The target was a cysteine-rich CPCC domain-containing protein from Clostridia.

Target sequence: MSKWKIDNWIEECALKPIEYFSPTAIQKDLDIEINQIFDRLMFLVNDEKLKLSWRIVCPFCFRQVDICNNNDVLPRYVDCWECGEIEVTKDMVYPLFSISDEYRQELLKQKKTQKKSHPLLFARREKARISCH

Starting binder sequence: QRKMTELELFKLRMEYGVSSFKSGLKTGRFFGADEFDSEEEVRKYYEDLLEAMQRAYDRLEKEEQ

Backbone model:
């Protein structure tokens, strides 16, 4: 069931120090069609378990130059260390996701409960790390 | 000037995201291309994600009505 796999991937991602992940990271780990992944991610944003942000990318060198929350106004200009000051346009913006603070705390509480109740199961899950990039 | 609502900002960002993927498909220049084995694979990723983002944008337009 694709929803279950995506949700599990996100739950395991909450244990890592990585704040942002892309739909590509999920697709590489799970081999699920990207449109199913994106639809699930947007559902979770609407359910306030995830937050949507936007990666601003230099159109000349393709380096990430900034990240903006979905609720913020895009900067008019960004600085690319290689290309200089660049006016932000529609063609420079790519989606990123993060786990909301409230949901992350809920997941961490669940892991602490599982670890105290089932130490062998929790230890196995910690060894099975997945990519969140 | 009227402050944009959260929904209006959301739609604007989705429109920008859609435009970014359309631009890549038009120009053949793809962000993240080194993560794929071929241009054909990154192009399909762009096509599929563009479709998904367009659906999400269209859904937001319907909710506003």

Every structure was computed, and every effect came from comparing predicted interfaces rather than from measurement.

Under the first substitution, Leu49→Ile, predicted binding to the target was preserved. In the binder's second helix, leucine had rested against target Phe38, and isoleucine reached target Pro23 and Ile34 as well. Meanwhile, the hydrogen bond to target Thr24 passed from binder Tyr45 to Glu35. Either aliphatic side chain seemed to suit this hydrophobic patch, and the starting design remained the parent sequence.

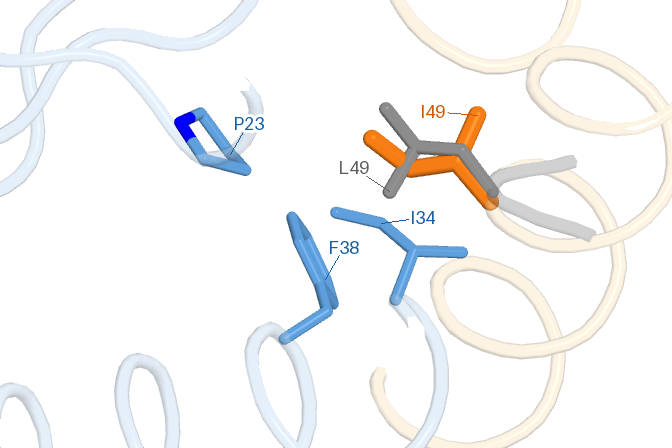
Leu49→Ile, with the old side chain in gray, the new one in orange, and target Pro23, Ile34 and Phe38 in blue. The close-ups each come from a single predicted structure, whose polar contacts are dashed; the discussion ignores those that don't recur across predictions.

When Glu6→Arg was applied, the modelled strength of the interaction persisted about unchanged. Both side chains only grazed target Asn71 from the first helix, which may explain why reversing the charge mattered so little. A backbone hydrogen bond appeared between binder Ser20 and target Lys90, but the substitution was not kept.

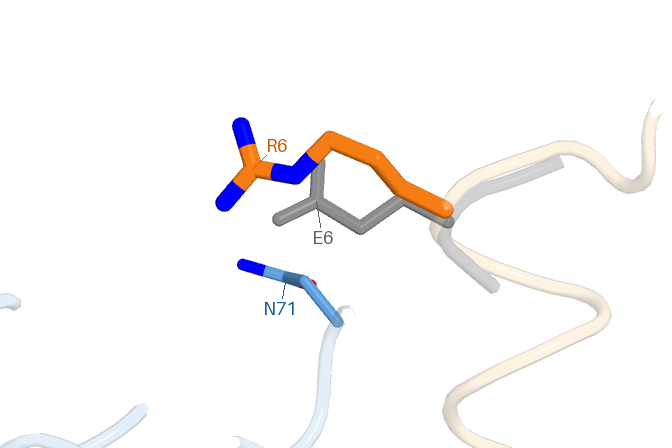
Glu6→Arg beside target Asn71.

With Phe31→Leu, the binder was expected to bind about as tightly as before. From the binder's loop, phenylalanine had lain against target Arg55, Val57, Phe62 and Tyr94, and leucine retained all but Arg55. A smaller hydrophobic group apparently covered enough of this surface, though Phe31 stayed in the parent sequence.

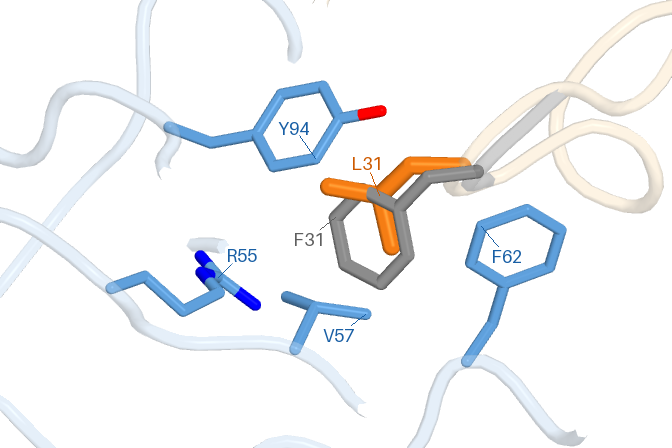
Phe31→Leu among target Arg55, Val57, Phe62 and Tyr94.

The Ser20→Thr candidate's computed affinity for the target increased. Serine, in the first helix, had hydrogen-bonded to the target backbone at Lys90, Met92 and Val93 while touching Asp91 and Tyr94. Threonine kept these interactions, adding packing against Val93 and a backbone-to-backbone hydrogen bond with Lys90. Its extra methyl group probably filled space without sacrificing the hydroxyl. Elsewhere, binder Ser19 switched its hydrogen bond from target Asp91 to the Lys90 backbone, and binder Tyr46 lost its bond to target Tyr94. This candidate became the parent sequence.

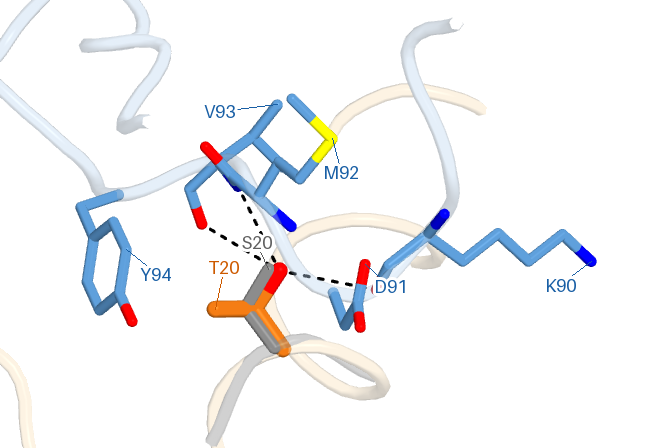
Ser20→Thr alongside target Lys90, Asp91, Met92, Val93 and Tyr94.

After Phe10→Gln, the binder showed a predicted gain in affinity over the parent sequence. The phenylalanine in the first helix had contacted target Met42, Leu52 and Asn70. Glutamine gave up the hydrophobic partners, stayed against Asn70 and formed a hydrogen bond with target Asn71, while binder Asp48 slipped off target Ile34. A neutral amide plausibly matched this asparagine-bearing loop better than an aromatic ring did. Gln10 was carried forward with Thr20.

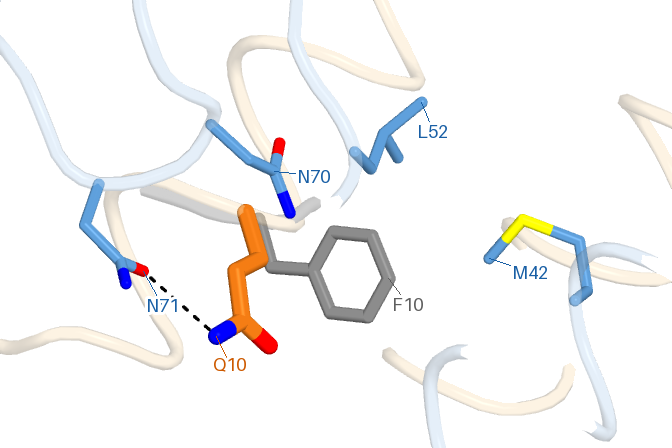
Phe10→Gln near target Met42, Leu52, Asn70 and Asn71.

As for Glu35→Gln, the binder ended up binding about as well as before in the prediction. This loop position only skimmed target Thr24 and Lys28 with either residue, so its charge appeared to contribute little. Binder Arg13 picked up packing against target Asp72, but the parent sequence stood.

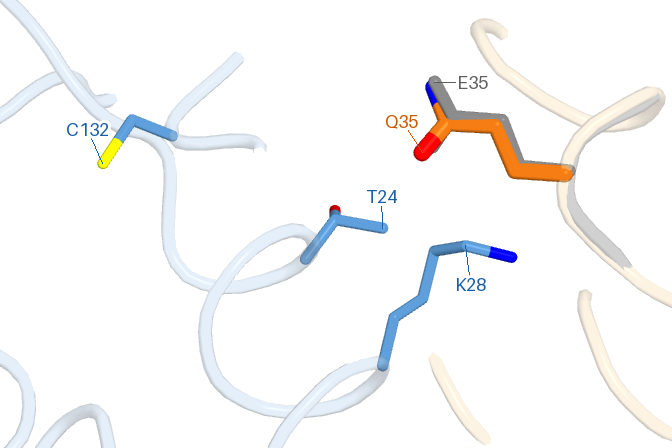
Glu35→Gln with target Thr24, Lys28 and Cys132.

Modelled binding under Asp48→Glu was essentially preserved. From the second helix, aspartate had hardly reached target Ile34 and Asn35, whereas the longer glutamate settled against Ile34. The added contact brought no clear benefit, and Asp48 was retained.

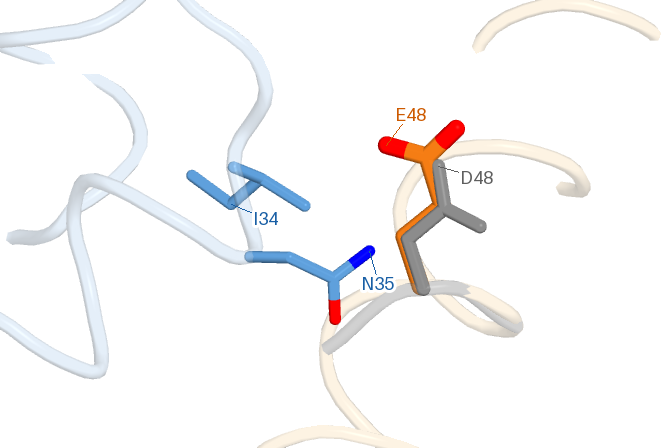
Asp48→Glu next to target Ile34 and Asn35.

When Phe30→Ala was applied, the interaction was predicted to weaken drastically, and the binder could no longer be placed reliably on the target. The loop phenylalanine had only brushed target Phe62, so direct contacts did not explain the loss. The ring may instead have supported the binder's own fold or the shape of its loop. The candidate was discarded.

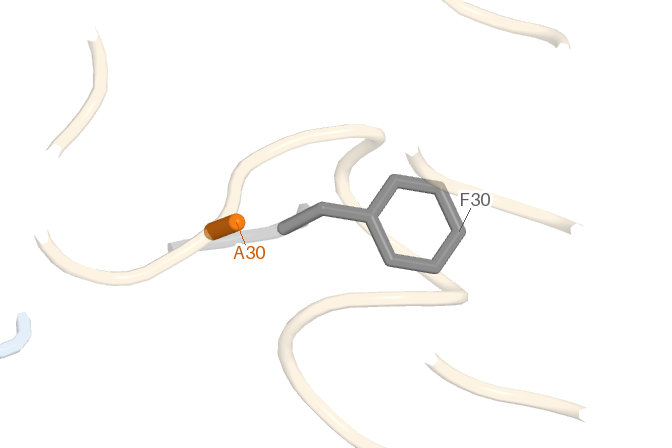
Phe30→Ala, with no target residue near enough to be drawn.

With Arg13→Lys + Ser19→Gly, both in the first helix, the binder was expected to bind more tightly. Arginine had contacted target Trp54, Asn70, Val73 and Leu74 and hydrogen-bonded to the Asp72 backbone. Lysine exchanged Val73 for target Cys68 and added a bond to the Asn70 backbone, consistent with an amine's liking for carbonyl oxygens. Glycine gave up serine's packing and hydrogen bond with target Lys90, and binder Thr20 also lost a bond to that residue's backbone. Binder Glu15 and Tyr16, however, gained packing against target Lys90 and Val88, respectively. Both substitutions entered the parent sequence, and neither could be credited alone.

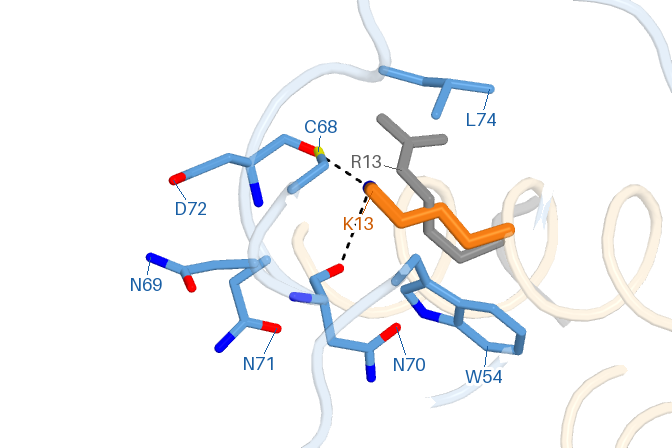
Arg13→Lys amid target Trp54, Cys68, Asn70, Asp72, Leu74 and their neighbours.

The Ser23→Asp candidate's predicted affinity was maintained. Both residues touched target Asp91 from the first helix, but aspartate brought like charges together. Binder Gln10 lost its contacts with target Asn70 and Asn71, and binder Lys13 traded packing against Asn70 for a bond to the target's Asn69 backbone. Binder Ala56 also reached target Met42. These shifts may have offset one another, and Ser23 remained.

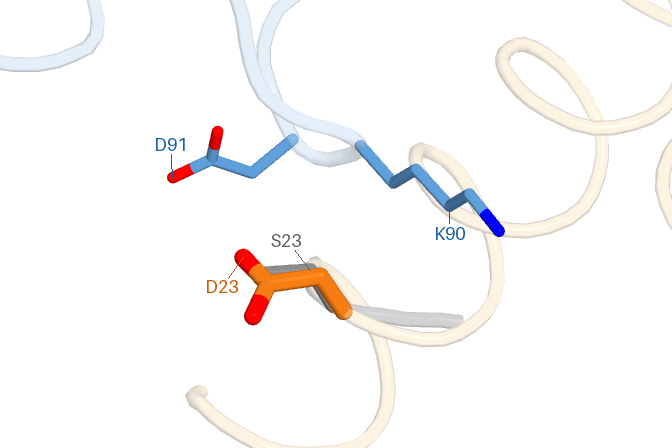
Ser23→Asp beside target Lys90 and Asp91.

After Lys13→Thr, the binder showed a large loss in computed affinity relative to the parent sequence. Threonine touched target Met42 and Trp54 but lacked lysine's contacts with Cys68, Asn70, Asp72 and Leu74, including the backbone hydrogen bonds. Binder Gln10, Phe36 and Met53 also lost interactions with target Asn71, Thr24 and Pro95, respectively. Such scattered changes suggested that the short, branched side chain had altered how the whole binder sat. Lys13 was kept.

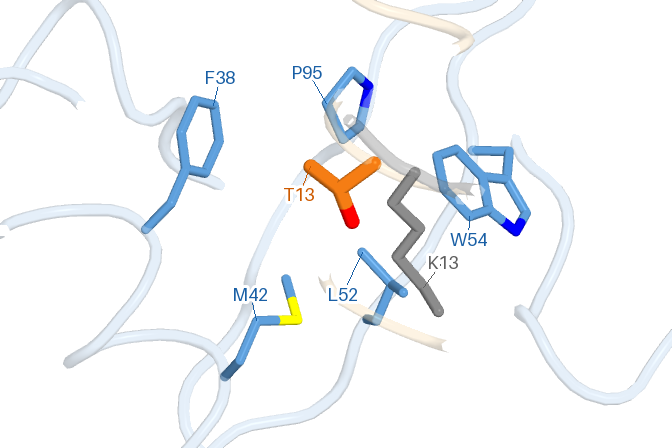
Lys13→Thr, with the old binder laid onto the new pose near target Phe38, Met42, Leu52, Trp54 and Pro95.

As for Glu15→Trp, the modelled binder bound about as well as before. Tryptophan still leaned on target Lys90 from the first helix but could not form glutamate's salt bridge, and binder Tyr45 lost its bond to the target's Thr24 backbone. The salt bridge seemed dispensable, or was perhaps compensated by packing of the ring. The substitution was not adopted.

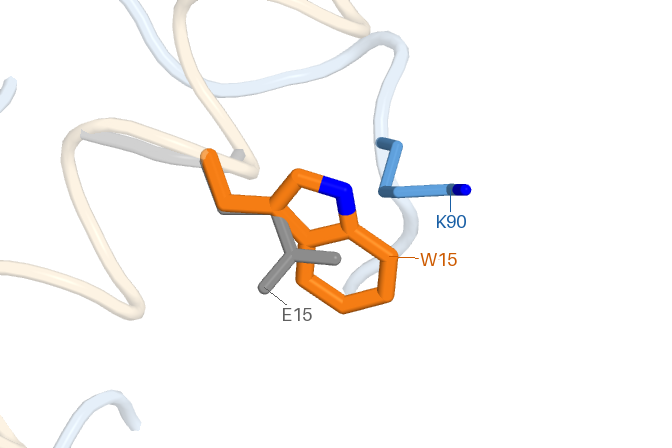
Glu15→Trp against target Lys90.

Predicted binding under Leu9→Pro + Arg29→Met was severely impaired, and no dependable arrangement of the complex emerged. Leu9, in the first helix, had contacted target Asn71, Asp72 and Val73. Arg29, in the loop, had hydrogen-bonded to the target backbone at Pro59 and Phe60 and lain against Phe62. Proline tends to disrupt helices, and methionine lacks arginine's side-chain donors, so either or both could have been responsible. Neither was carried forward.

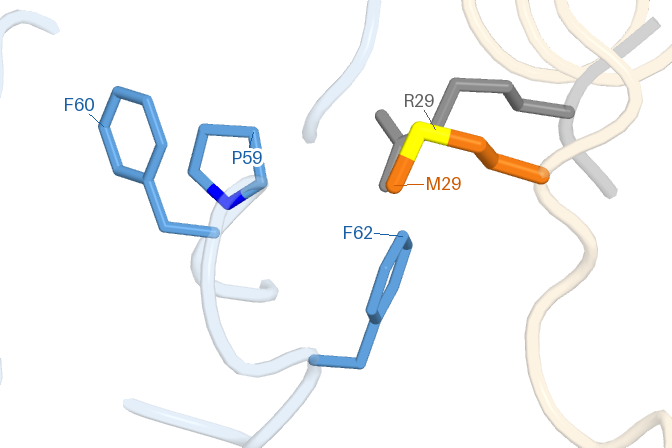
Arg29→Met near target Pro59, Phe60 and Phe62.

When Gln10→Thr was applied, the interaction was expected to hold at about the same strength. Threonine stayed against target Asn70 and hydrogen-bonded to it in place of Asn71, suggesting that another neutral polar residue could serve here. Binder Leu9 lost contact with target Asp72, and binder Tyr45 lost its bond to the target's Thr24 backbone. The parent sequence kept Gln10.

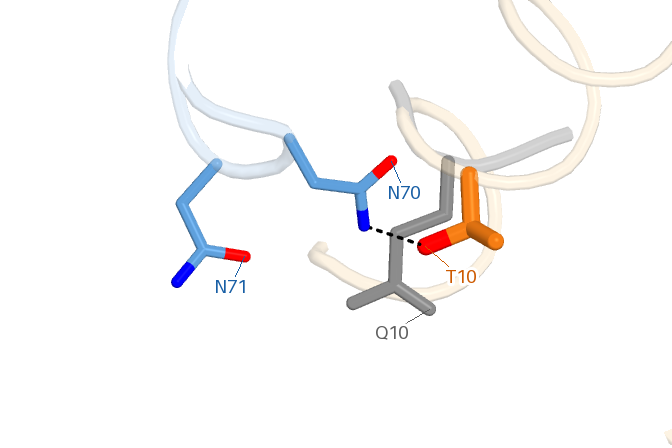
Gln10→Thr beside target Asn70 and Asn71.

With Lys13→Gly + Gly17→Ala, the binder was predicted to bind about as tightly as the parent sequence. Glycine surrendered lysine's packing and hydrogen bonds, only grazing target Trp54, Leu74 and Val93. One helical turn along, Ala17 pressed against Trp54, which Gly17 had scarcely reached. Binder Gln10 lost its bond to target Asn71, and binder Met53 lost contact with Trp54. Alanine may have compensated, but it was never tested alone. Lysine was thus dispensable in this setting, hinting that threonine's shape had contributed to the earlier loss. The pair was not adopted.

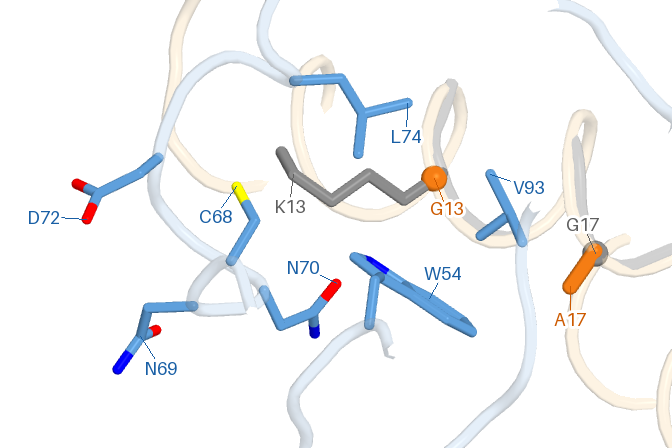
Lys13→Gly + Gly17→Ala among target residues including Trp54, Cys68, Asn70, Asp72, Leu74 and Val93.

The Arg55→Gln candidate's modelled affinity was maintained. This binder arginine, in the second helix, had formed a salt bridge with target Asp39, whereas glutamine found no lasting partner on the target. Binder Tyr45 again lost its bond to the target's Thr24 backbone. As often happens with surface charge pairs, the bridge appeared to add little, and the parent sequence was unchanged.

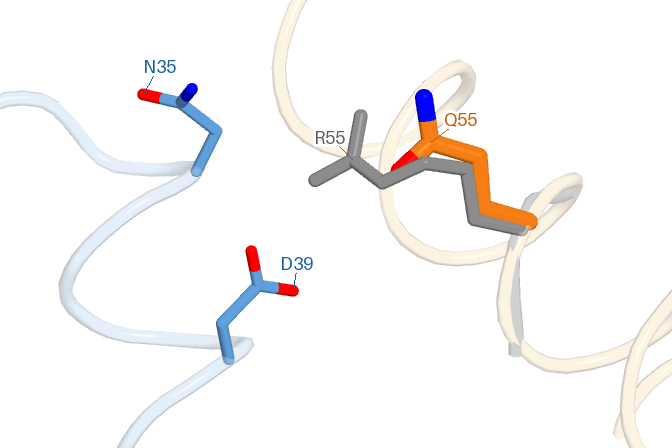
Binder Arg55→Gln near target Asn35 and Asp39.

After Gln10→Glu, the binder showed a steep predicted loss in affinity. Glutamine had engaged target Asn70 and Asn71, but the glutamate candidate yielded no trustworthy binding geometry. Because the side chains are so alike in size, the negative charge was the likeliest cause. Losing a hydrogen-bond donor seemed insufficient on its own, since phenylalanine had been tolerated here earlier. The substitution was rejected.

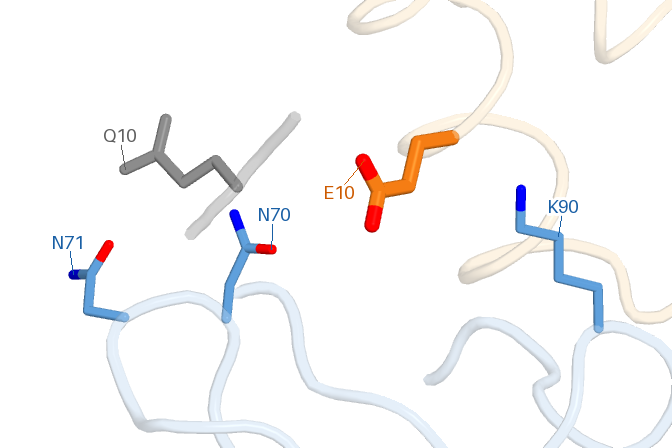
Gln10→Glu laid onto the earlier design's pose, with target Asn70, Asn71 and Lys90.

As for Phe30→Tyr, the binder ended up with about the same computed binding as before. Like phenylalanine, tyrosine made only glancing contact with target Phe62. Set beside the alanine result, this supported a structural role for a large ring in the binder's loop. Phe30 was retained.

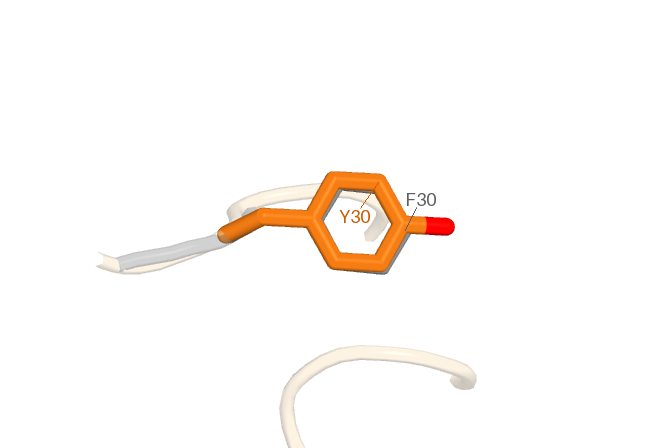
Phe30→Tyr, with no target residue within drawing distance.

The best design overall carried Phe10→Gln + Arg13→Lys + Ser19→Gly + Ser20→Thr. It was predicted to bind far better than the starting design, with a confidently modelled interface.

Final binder sequence: QRKMTELELQKLKMEYGVGTFKSGLKTGRFFGADEFDSEEEVRKYYEDLLEAMQRAYDRLEKEEQ

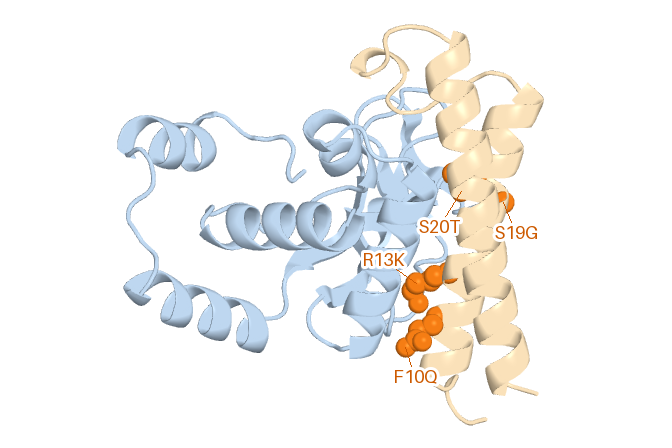
The whole final complex, with the target in pale blue, the binder in pale orange, and side chains that differ from the start as orange spheres.

Taken together, the predictions favored a binder whose first helix met the target's loops with well-placed polar groups. Binder position 20 did better with threonine, which combined hydrogen bonds to the target backbone with packing against Val93. Position 10 favored a neutral polar residue, glutamine or threonine, beside target Asn70 and Asn71. Lysine at position 13, reaching from target Trp54 to the nearby loop backbone, was favored together with glycine at 19.

The rest of the modelled interface was largely hydrophobic, although many of its positions were never varied. Binder Met14, Leu49, Ala52 and Met53 covered the target surface around Phe38 and Trp54, while binder Tyr16, Phe21 and Phe31 gathered around target Val93 and Tyr94. Positions 31 and 49 each accepted another hydrophobic residue, and the salt bridges from binder positions 15 and 55 were individually expendable. The predictions favored keeping an aromatic ring at position 30 despite its slight contact with the target. They argued against alanine there, glutamate at 10, threonine at 13, and the combination of proline at 9 with methionine at 29.